A valine on one helix of the bacterial competence protein ComFB lies amid the site studied here, with leucines, threonines and a loop methionine around it. The binder is a nanobody, numbered sequentially along its chain, as is the target.

Target sequence: MEGLKNIMEDDVEYQLKKLLPTMPEICSCEACRLDMATYALNRLKPNYVRTDAGALFHKLNTSSTQAKTEILTAVVTAINKIGSHPHHDENE

Starting nanobody: QVQLQESGGGLVQPGGSLRLSCAASGTIYRVNLMGWYRQAPGKERELVASILNNGDANYAESVEGRFTISRDNVKNTLYLQMNSLKPEDTAMYYCRDFVNESWGQGTQVTVSS

Modelled complex:
């Protein structure tokens, strides 16, 4: 929906981009990243915000240690789950 | 499933140090997040520190600079080095495996003169 965003999508994408390069044995193709992001986002409480046609969200990284740990838990769990059953039958 | 066993708690004077250990056994994920929580009497359990398998750590503000979380991935053991202990650090300390959603039974730390 235009003007509405779940900012957890950005947080999950950031963690995947940070972690996957450190794990070359885990497939990081687009399909696998989407599966991981889907899995992680469905385990997190969404954080919807209204967006202007600008880019105001870059300022609002105020995660507590607890909140950062919750996001990281969801992403790590997704990597383990998807990495053991990768989507990549069509990927390479 | 994973089993977690804490040790290293005890009674210590203010300004002292303790090192907590948590031995993990069972199903241990290659990509793993572990941490320490504590619960003082009458308070909610709070996150003290967490660490990813690559060594990246996060700390609660109340303990930053005094506590160091570390892990030995060969022994599957999590550590918490606690320095400059204060009476406010008195609590039951629990090991947490976030991916397995498992808790240890806890080890008591008491900081008292």
């Amino acid at each position: 929906m235009e003007g509405l965003k779940n900012i957890m999508e950005d947080d999950v994408e950031y963690q995947l981009k940070k972690l996957l390069p450190t794990m070359p044995e885990i497939c990081s193709c687009e399909a696998c990243r989407l599966d991981m992001a889907t899995y992680a986002l469905n385990r997190l409480k969404p954080n919807y915000v209204r967006t202007d046609a600008g880019a105001l969200f870059h300022k609002l990284n105020t995660s507590s240690t607890q909140a950062k740990t919750e996001i990281l838990t969801a992403v790590v769990t997704a990597i383990n789950k998807i990495g053991s059953h990768p989507h990549h039958d069509e990927n390479e | 499933q994973v089993q977690l066993q804490e040790s290293g708690g005890g009674l210590v004077q203010p300004g002292g140090s303790l090192r907590l250990s948590c031995a993990a056994s069972g199903t241990i994920y290659r990509v793993n997040l572990m941490g320490w929580y504590r619960q003082a009497p009458g308070k909610e359990r709070e996150l003290v520190a967490s660490i990813l398998n690559n060594g990246d750590a996060n700390y609660a503000e109340s303990v930053e600079g005094r506590f160091t979380i570390s892990r030995d991935n060969v022994k599957n053991t999590l550590y918490l080095q606690m320095n400059s202990l204060k009476p406010e650090d008195t609590a039951m300390y629990y090991c947490r495996d976030f991916v397995n959603e498992s808790w240890g039974q806890g080890t008591q730390v008491t900081v008292s003169s």

Nothing here is measured in a lab: structures and outcomes alike are computed.

At the start, the binder's CDR1 lies against target M23, L72, T73, V76 and N80, and reaches E25. CDR2 and framework L47 meet the stretch from target T65 to T69, while CDR3 touches target T69, T73, V76 and R43. All substitutions are in the binder. Each design is built from, and compared with, the best one so far, called the reference.

## Design 1

How would N58T+V99S change the binder's engagement with the target?

Prediction: It weakens engagement. In CDR2, T58 rests against target T65, which N58 only grazes. In CDR3, however, S99 gives up valine's packing on target V76. A small polar side chain covers a hydrophobic one poorly, which may outweigh the new contact. The starting design remains the reference.

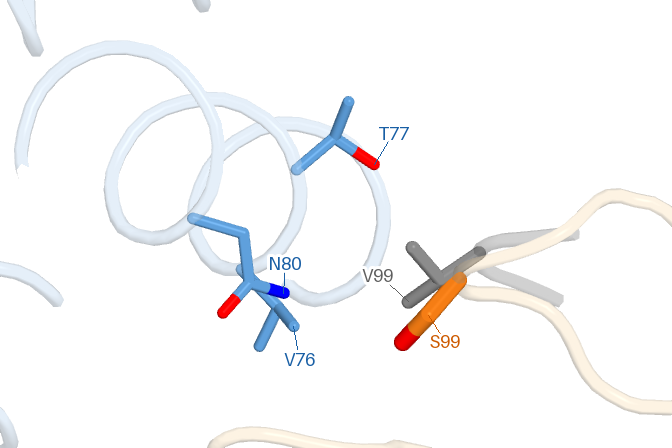
V99S near target V76, T77 and N80, with the old side chain gray, the new one orange and target residues blue. Throughout, dashed lines are the polar contacts of just the one model drawn; the text counts only contacts that most of the models share.

## Design 2

Is the binder predicted to bind better with L52E+F98W?

Prediction: No, far worse. CDR2's L52 lies at the edge of target L19 and V76, and CDR3's F98 packs against target T69 and T73. The variant has no reliable pose. A charge beside hydrophobic residues or an oversized ring could each be responsible.

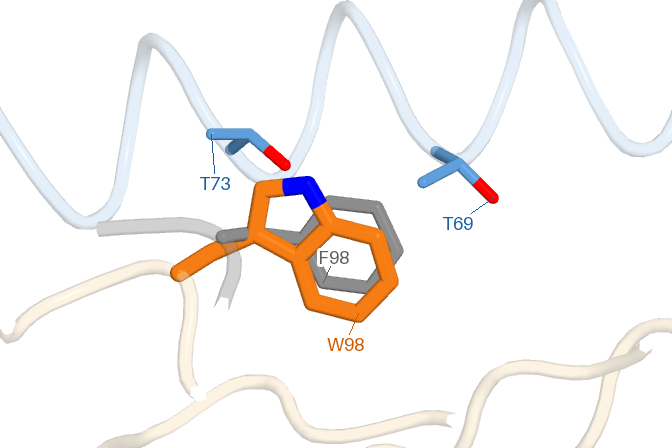
F98W with target T69 and T73.

## Design 3

What is the predicted net effect on binding of R30N+D56E?

Prediction: No net effect. CDR1 loses the salt bridge from R30 to target E25, while in CDR2 the longer E56 forms one with target K18. The two may cancel, or neither may matter much. The pair is not kept.

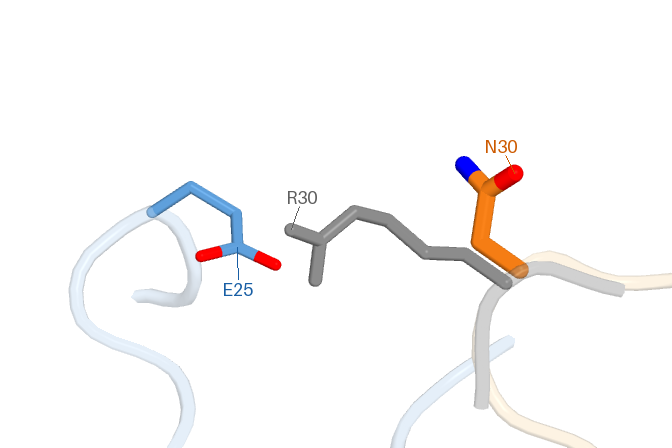
R30N with target E25.

## Design 4

In short, what is the expected effect of L33T+V99W?

Prediction: It should greatly diminish binding. CDR1's L33 covers target L72 and T73, and V99 meets target V76. Threonine shortens the first side chain and tryptophan greatly enlarges the second, plausibly spoiling the fit, although no dependable pose shows how.

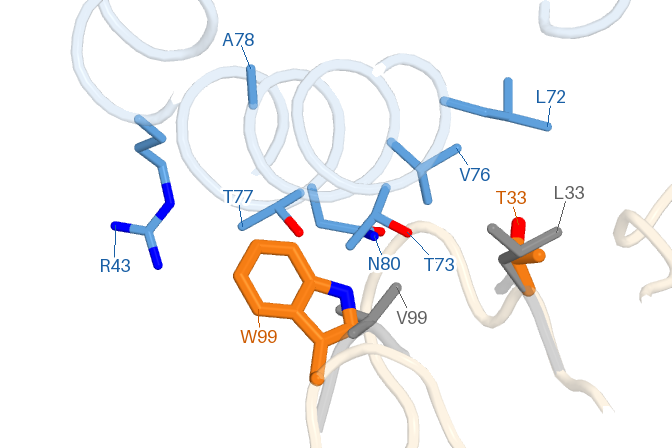
L33T+V99W laid onto the reference pose, near target L72, T73, V76 and T77.

## Design 5

How would R30L+S50G alter engagement?

Prediction: It weakens engagement. L30 cannot pair with target E25, and G50 in CDR2 lacks the hydroxyl that hydrogen-bonds to target T69. Binder N58 picks up a bond to T69, but V99 loses its packing on target V76, so the cost may extend beyond the substituted positions.

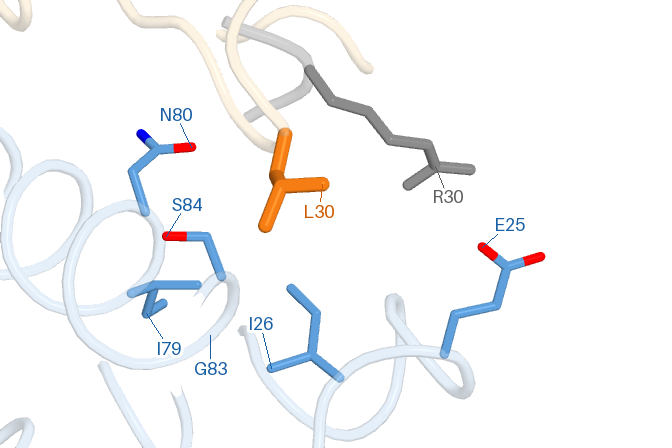
R30L with target E25, I26 and N80.

## Design 6

Does L33F+L52F give better predicted binding?

Prediction: No, worse. Both leucines face the target's hydrophobic patch, L33 at L72 and L52 loosely at L19 and V76. Phenylalanine keeps the nonpolar character, yet the model cannot place this variant with confidence. Two rigid rings may be too bulky here.

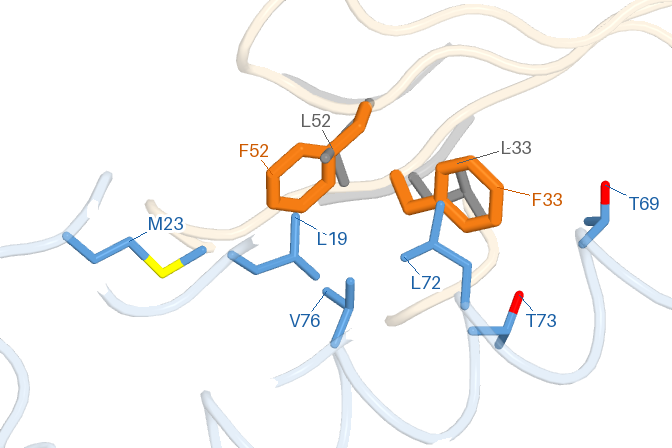
L33F+L52F among target L19, M23, L72 and V76.

## Design 7

What is the net effect on modelled binding of L33P+F98W?

Prediction: A large net loss. Both original residues pack on target T73, and the variant's placement is uncertain. Proline shortens the reach toward target L72 and constrains the backbone, while tryptophan may crowd target T69. Their shares of the loss cannot be separated.

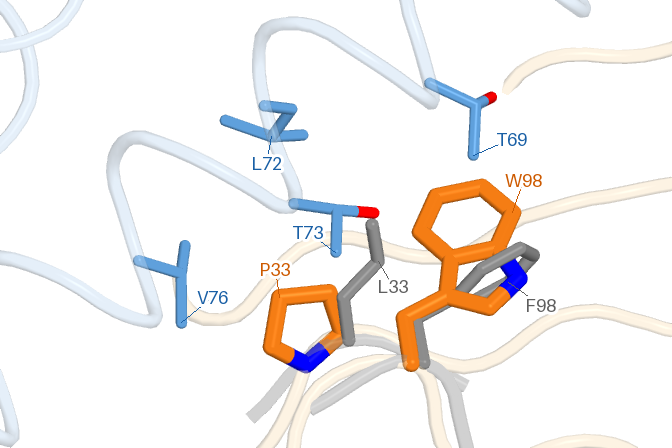
L33P+F98W laid onto the reference pose, with target T69, L72, T73 and V76.

## Design 8

What should Y29S+L33T be expected to do?

Prediction: It is expected to diminish binding. In CDR1, S29 only brushes target N80, where tyrosine packs. T33 skims target L72 and T73, suggesting that it is too short and polar to stand in for leucine. Binder S50 settles against target T69, apparently without making up the difference.

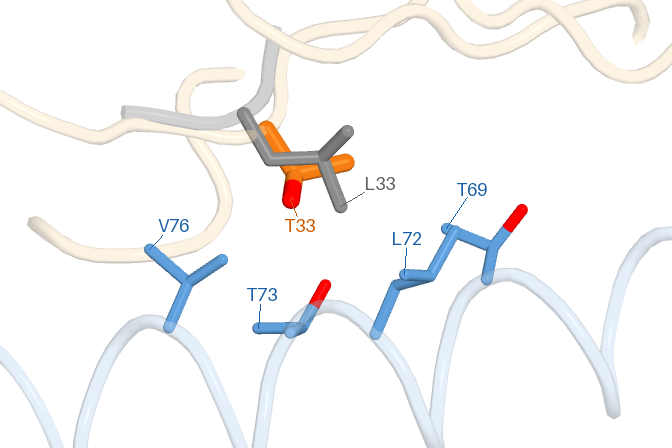
L33T with target T69, L72, T73 and V76.

## Design 9

How would Y29T+L33G affect engagement with the target?

Prediction: It weakens engagement greatly. The ring against target N80 is gone, glycine offers target L72 and T73 no side chain, and no convincing pose emerges. Every pair that replaces L33 has fared worse, which points to that leucine without isolating it.

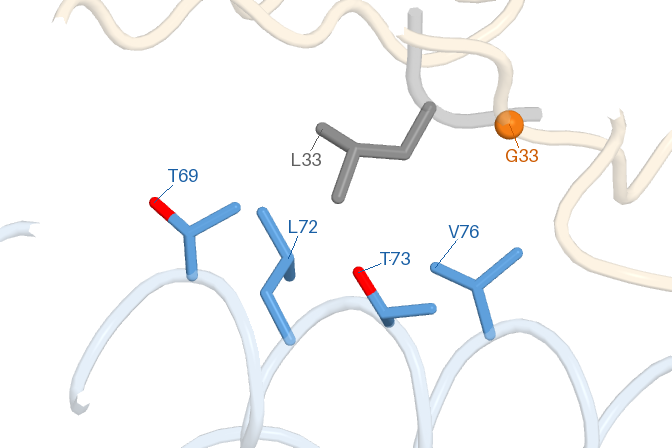
L33G with target T69, L72, T73 and V76.

## Design 10

Is binding predicted to be better with Y29S+S50P?

Prediction: Yes, better. S29 again makes little contact with target N80. P50 trades serine's hydrogen bond to target T69 for packing against both T65 and T69, its nonpolar ring perhaps suiting their methyl groups. Since Y29S is tolerated here, L33T looks the likelier cause of the loss in design 8. This design becomes the reference.

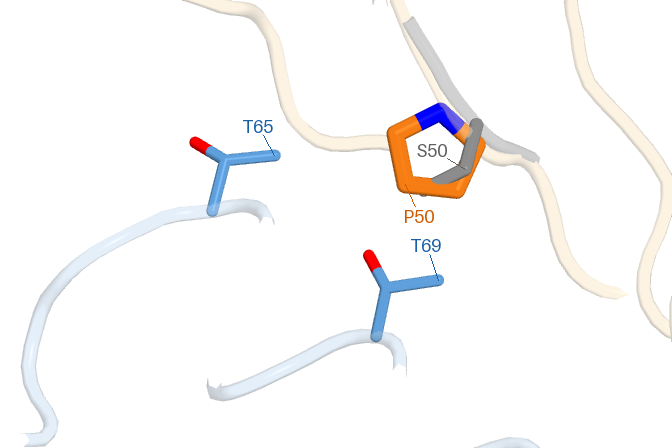
S50P with target T65 and T69.

## Design 11

What is the predicted net effect of giving the reference R30N+N58S?

Prediction: A large net loss in binding. In this reference, R30 only grazes target N80 and N58 only grazes target T65. The variant has no trustworthy pose, and such light contacts do not explain so large a drop.

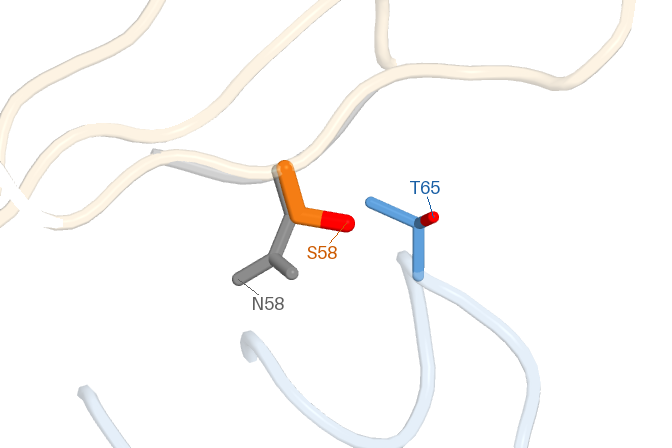
N58S laid onto the reference pose, with target T65.

## Design 12

Briefly, what effect is expected from R30I+P50S?

Prediction: It is expected to diminish binding. I30 stays on the fringe, near target E25 and N80. S50 regains its hydrogen bond to target T69 but gives up proline's packing on both threonines. This supports the idea that packing is worth more here, although position 30 changes too.

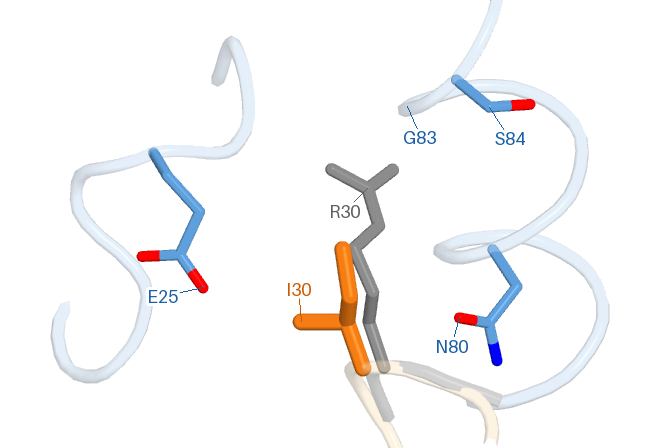
R30I with target E25, N80, G83 and S84.

## Design 13

How would L33N+V99W change engagement?

Prediction: It weakens engagement sharply. A polar amide replaces the leucine on target L72 and T73, and a large indole replaces the valine on target V76. As in design 4, which alters the same positions, the pose is unresolved. Lost hydrophobic cover and crowding are both plausible causes.

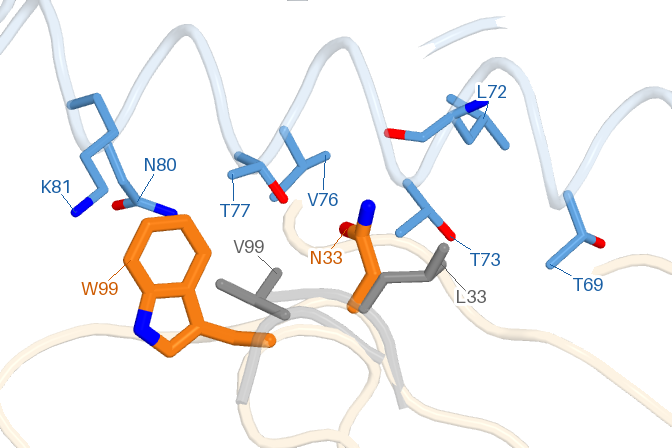
L33N+V99W laid onto the reference pose, near target L72, T73, V76 and N80.

## Design 14

Does the binder bind better in the model with R30T+L52Y?

Prediction: No, much worse. T30 makes only glancing contacts, while Y52 packs on target L19 and V76, which leucine merely skirts. The added contact does not explain the loss. Still, glutamate, phenylalanine and tyrosine at 52 all appear in poorer designs, so leucine may simply fit best.

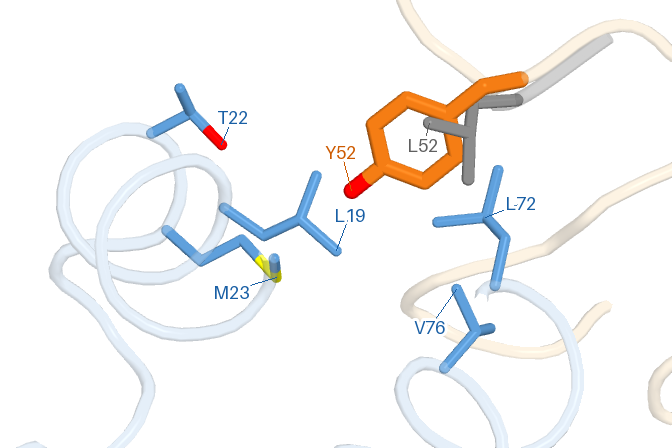
L52Y with target L19, T22, M23, L72 and V76.

## Design 15

What net effect is predicted for the S29R+V31E variant?

Prediction: A net loss in binding. R29 restores packing on target N80. In the same loop, E31 keeps valine's backbone hydrogen bond to N80 and its contact with target M23, but no longer packs on target V76. It also brings a negative charge close to target E25, where repulsion probably adds to the cost.

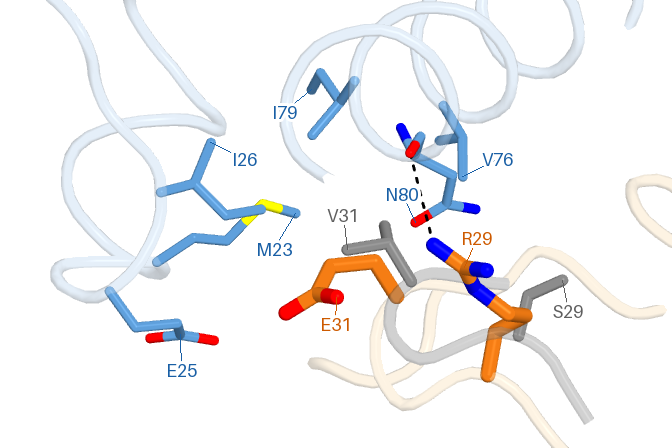
S29R+V31E with target M23, E25, V76 and N80.

## Design 16

What is the expected effect of N32S+V99I on binding?

Prediction: It is expected to enhance binding. In CDR1, S32 drops asparagine's faint contact with target V76, while I99 stays packed on that valine. One extra carbon may improve the fit without tryptophan's bulk, though N32S could also contribute. Both substitutions join the reference.

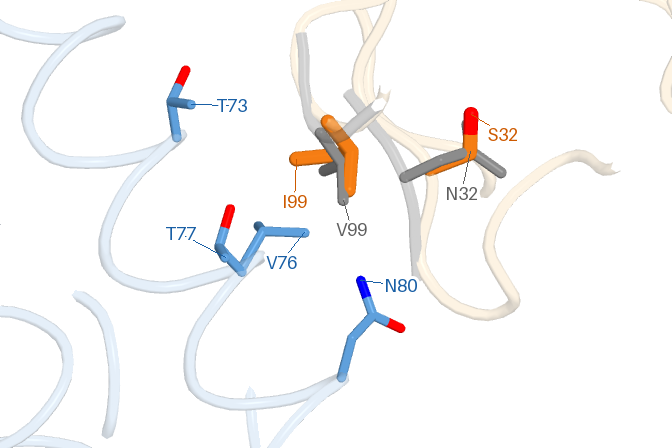
N32S+V99I with target T73, V76, T77 and N80.

## Design 17

How would I28L+N58D shift the binder's engagement?

Prediction: It strengthens engagement. Position 28 in CDR1 makes no lasting target contact with either side chain. Where N58 only brushes target T65, D58 packs against it, hydrogen-bonds to it and forms a salt bridge with target K68. A similar shape with a complementary charge is the likely source of the gain. Both substitutions are carried forward.

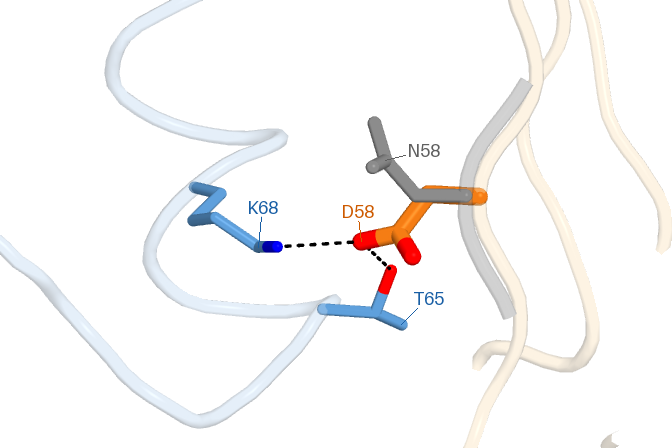
N58D with target T65 and K68.

## Design 18

Would R30I+F98L make predicted binding better?

Prediction: No, about the same. Position 30 stays peripheral, near target N80. L98 only grazes target T69, where phenylalanine packs, but binder P50 regains packing on that threonine and may compensate. The reference is unchanged.

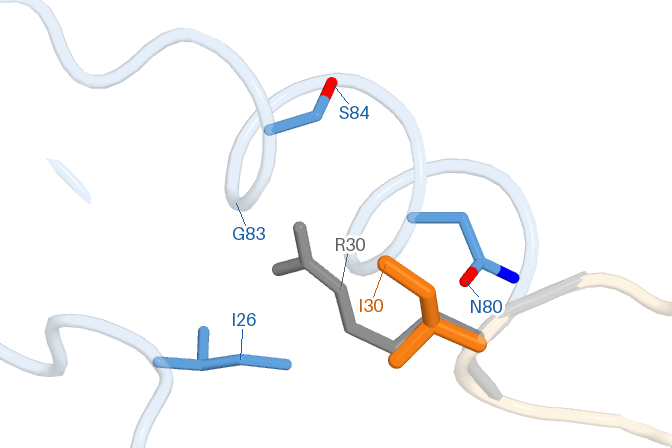
R30I with target I26, N80, G83 and S84.

## The resulting binder

The best overall is design 17, carrying I28L+Y29S+N32S+S50P+N58D+V99I. It is predicted to bind far better than the start, with moderate confidence in the modelled interface.

Final sequence: QVQLQESGGGLVQPGGSLRLSCAASGTLSRVSLMGWYRQAPGKERELVAPILNNGDADYAESVEGRFTISRDNVKNTLYLQMNSLKPEDTAMYYCRDFINESWGQGTQVTVSS

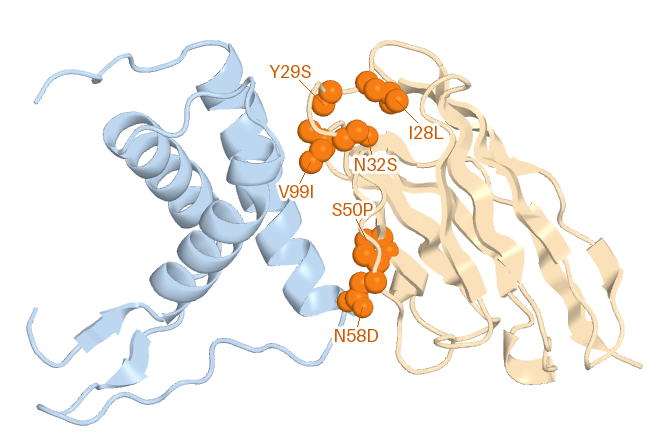
The final complex, with the target pale blue, the binder pale orange and side chains that differ from the start as orange spheres.

## What does this target want?

The predictions favor medium-sized aliphatic side chains over the target's hydrophobic patch. Binder V31 covers target M23 and V76, with its backbone bonded to N80. Binder L33 covers target L72 and T73, L52 also meets L72, and I99 sits on V76.

Along the target's threonines, the predictions favor nonpolar packing from binder L47 on T65, Q66 and T69, and from F98 on T69. Proline at binder position 50 also appears helpful, although its packing is not a firm feature of the final model. Two binder acids meet target charges: D58 pairs with K68 while bonding to T65, and E101 pairs with R43. L47 and E101 are never varied, so their importance is inferred from contacts alone.

The predictions argue against replacing binder L33 or L52, against tryptophan at 98 or 99, against serine at 99, and against an acid at 31 near target E25. Because every substitution is tested in a pair, these preferences remain inferences.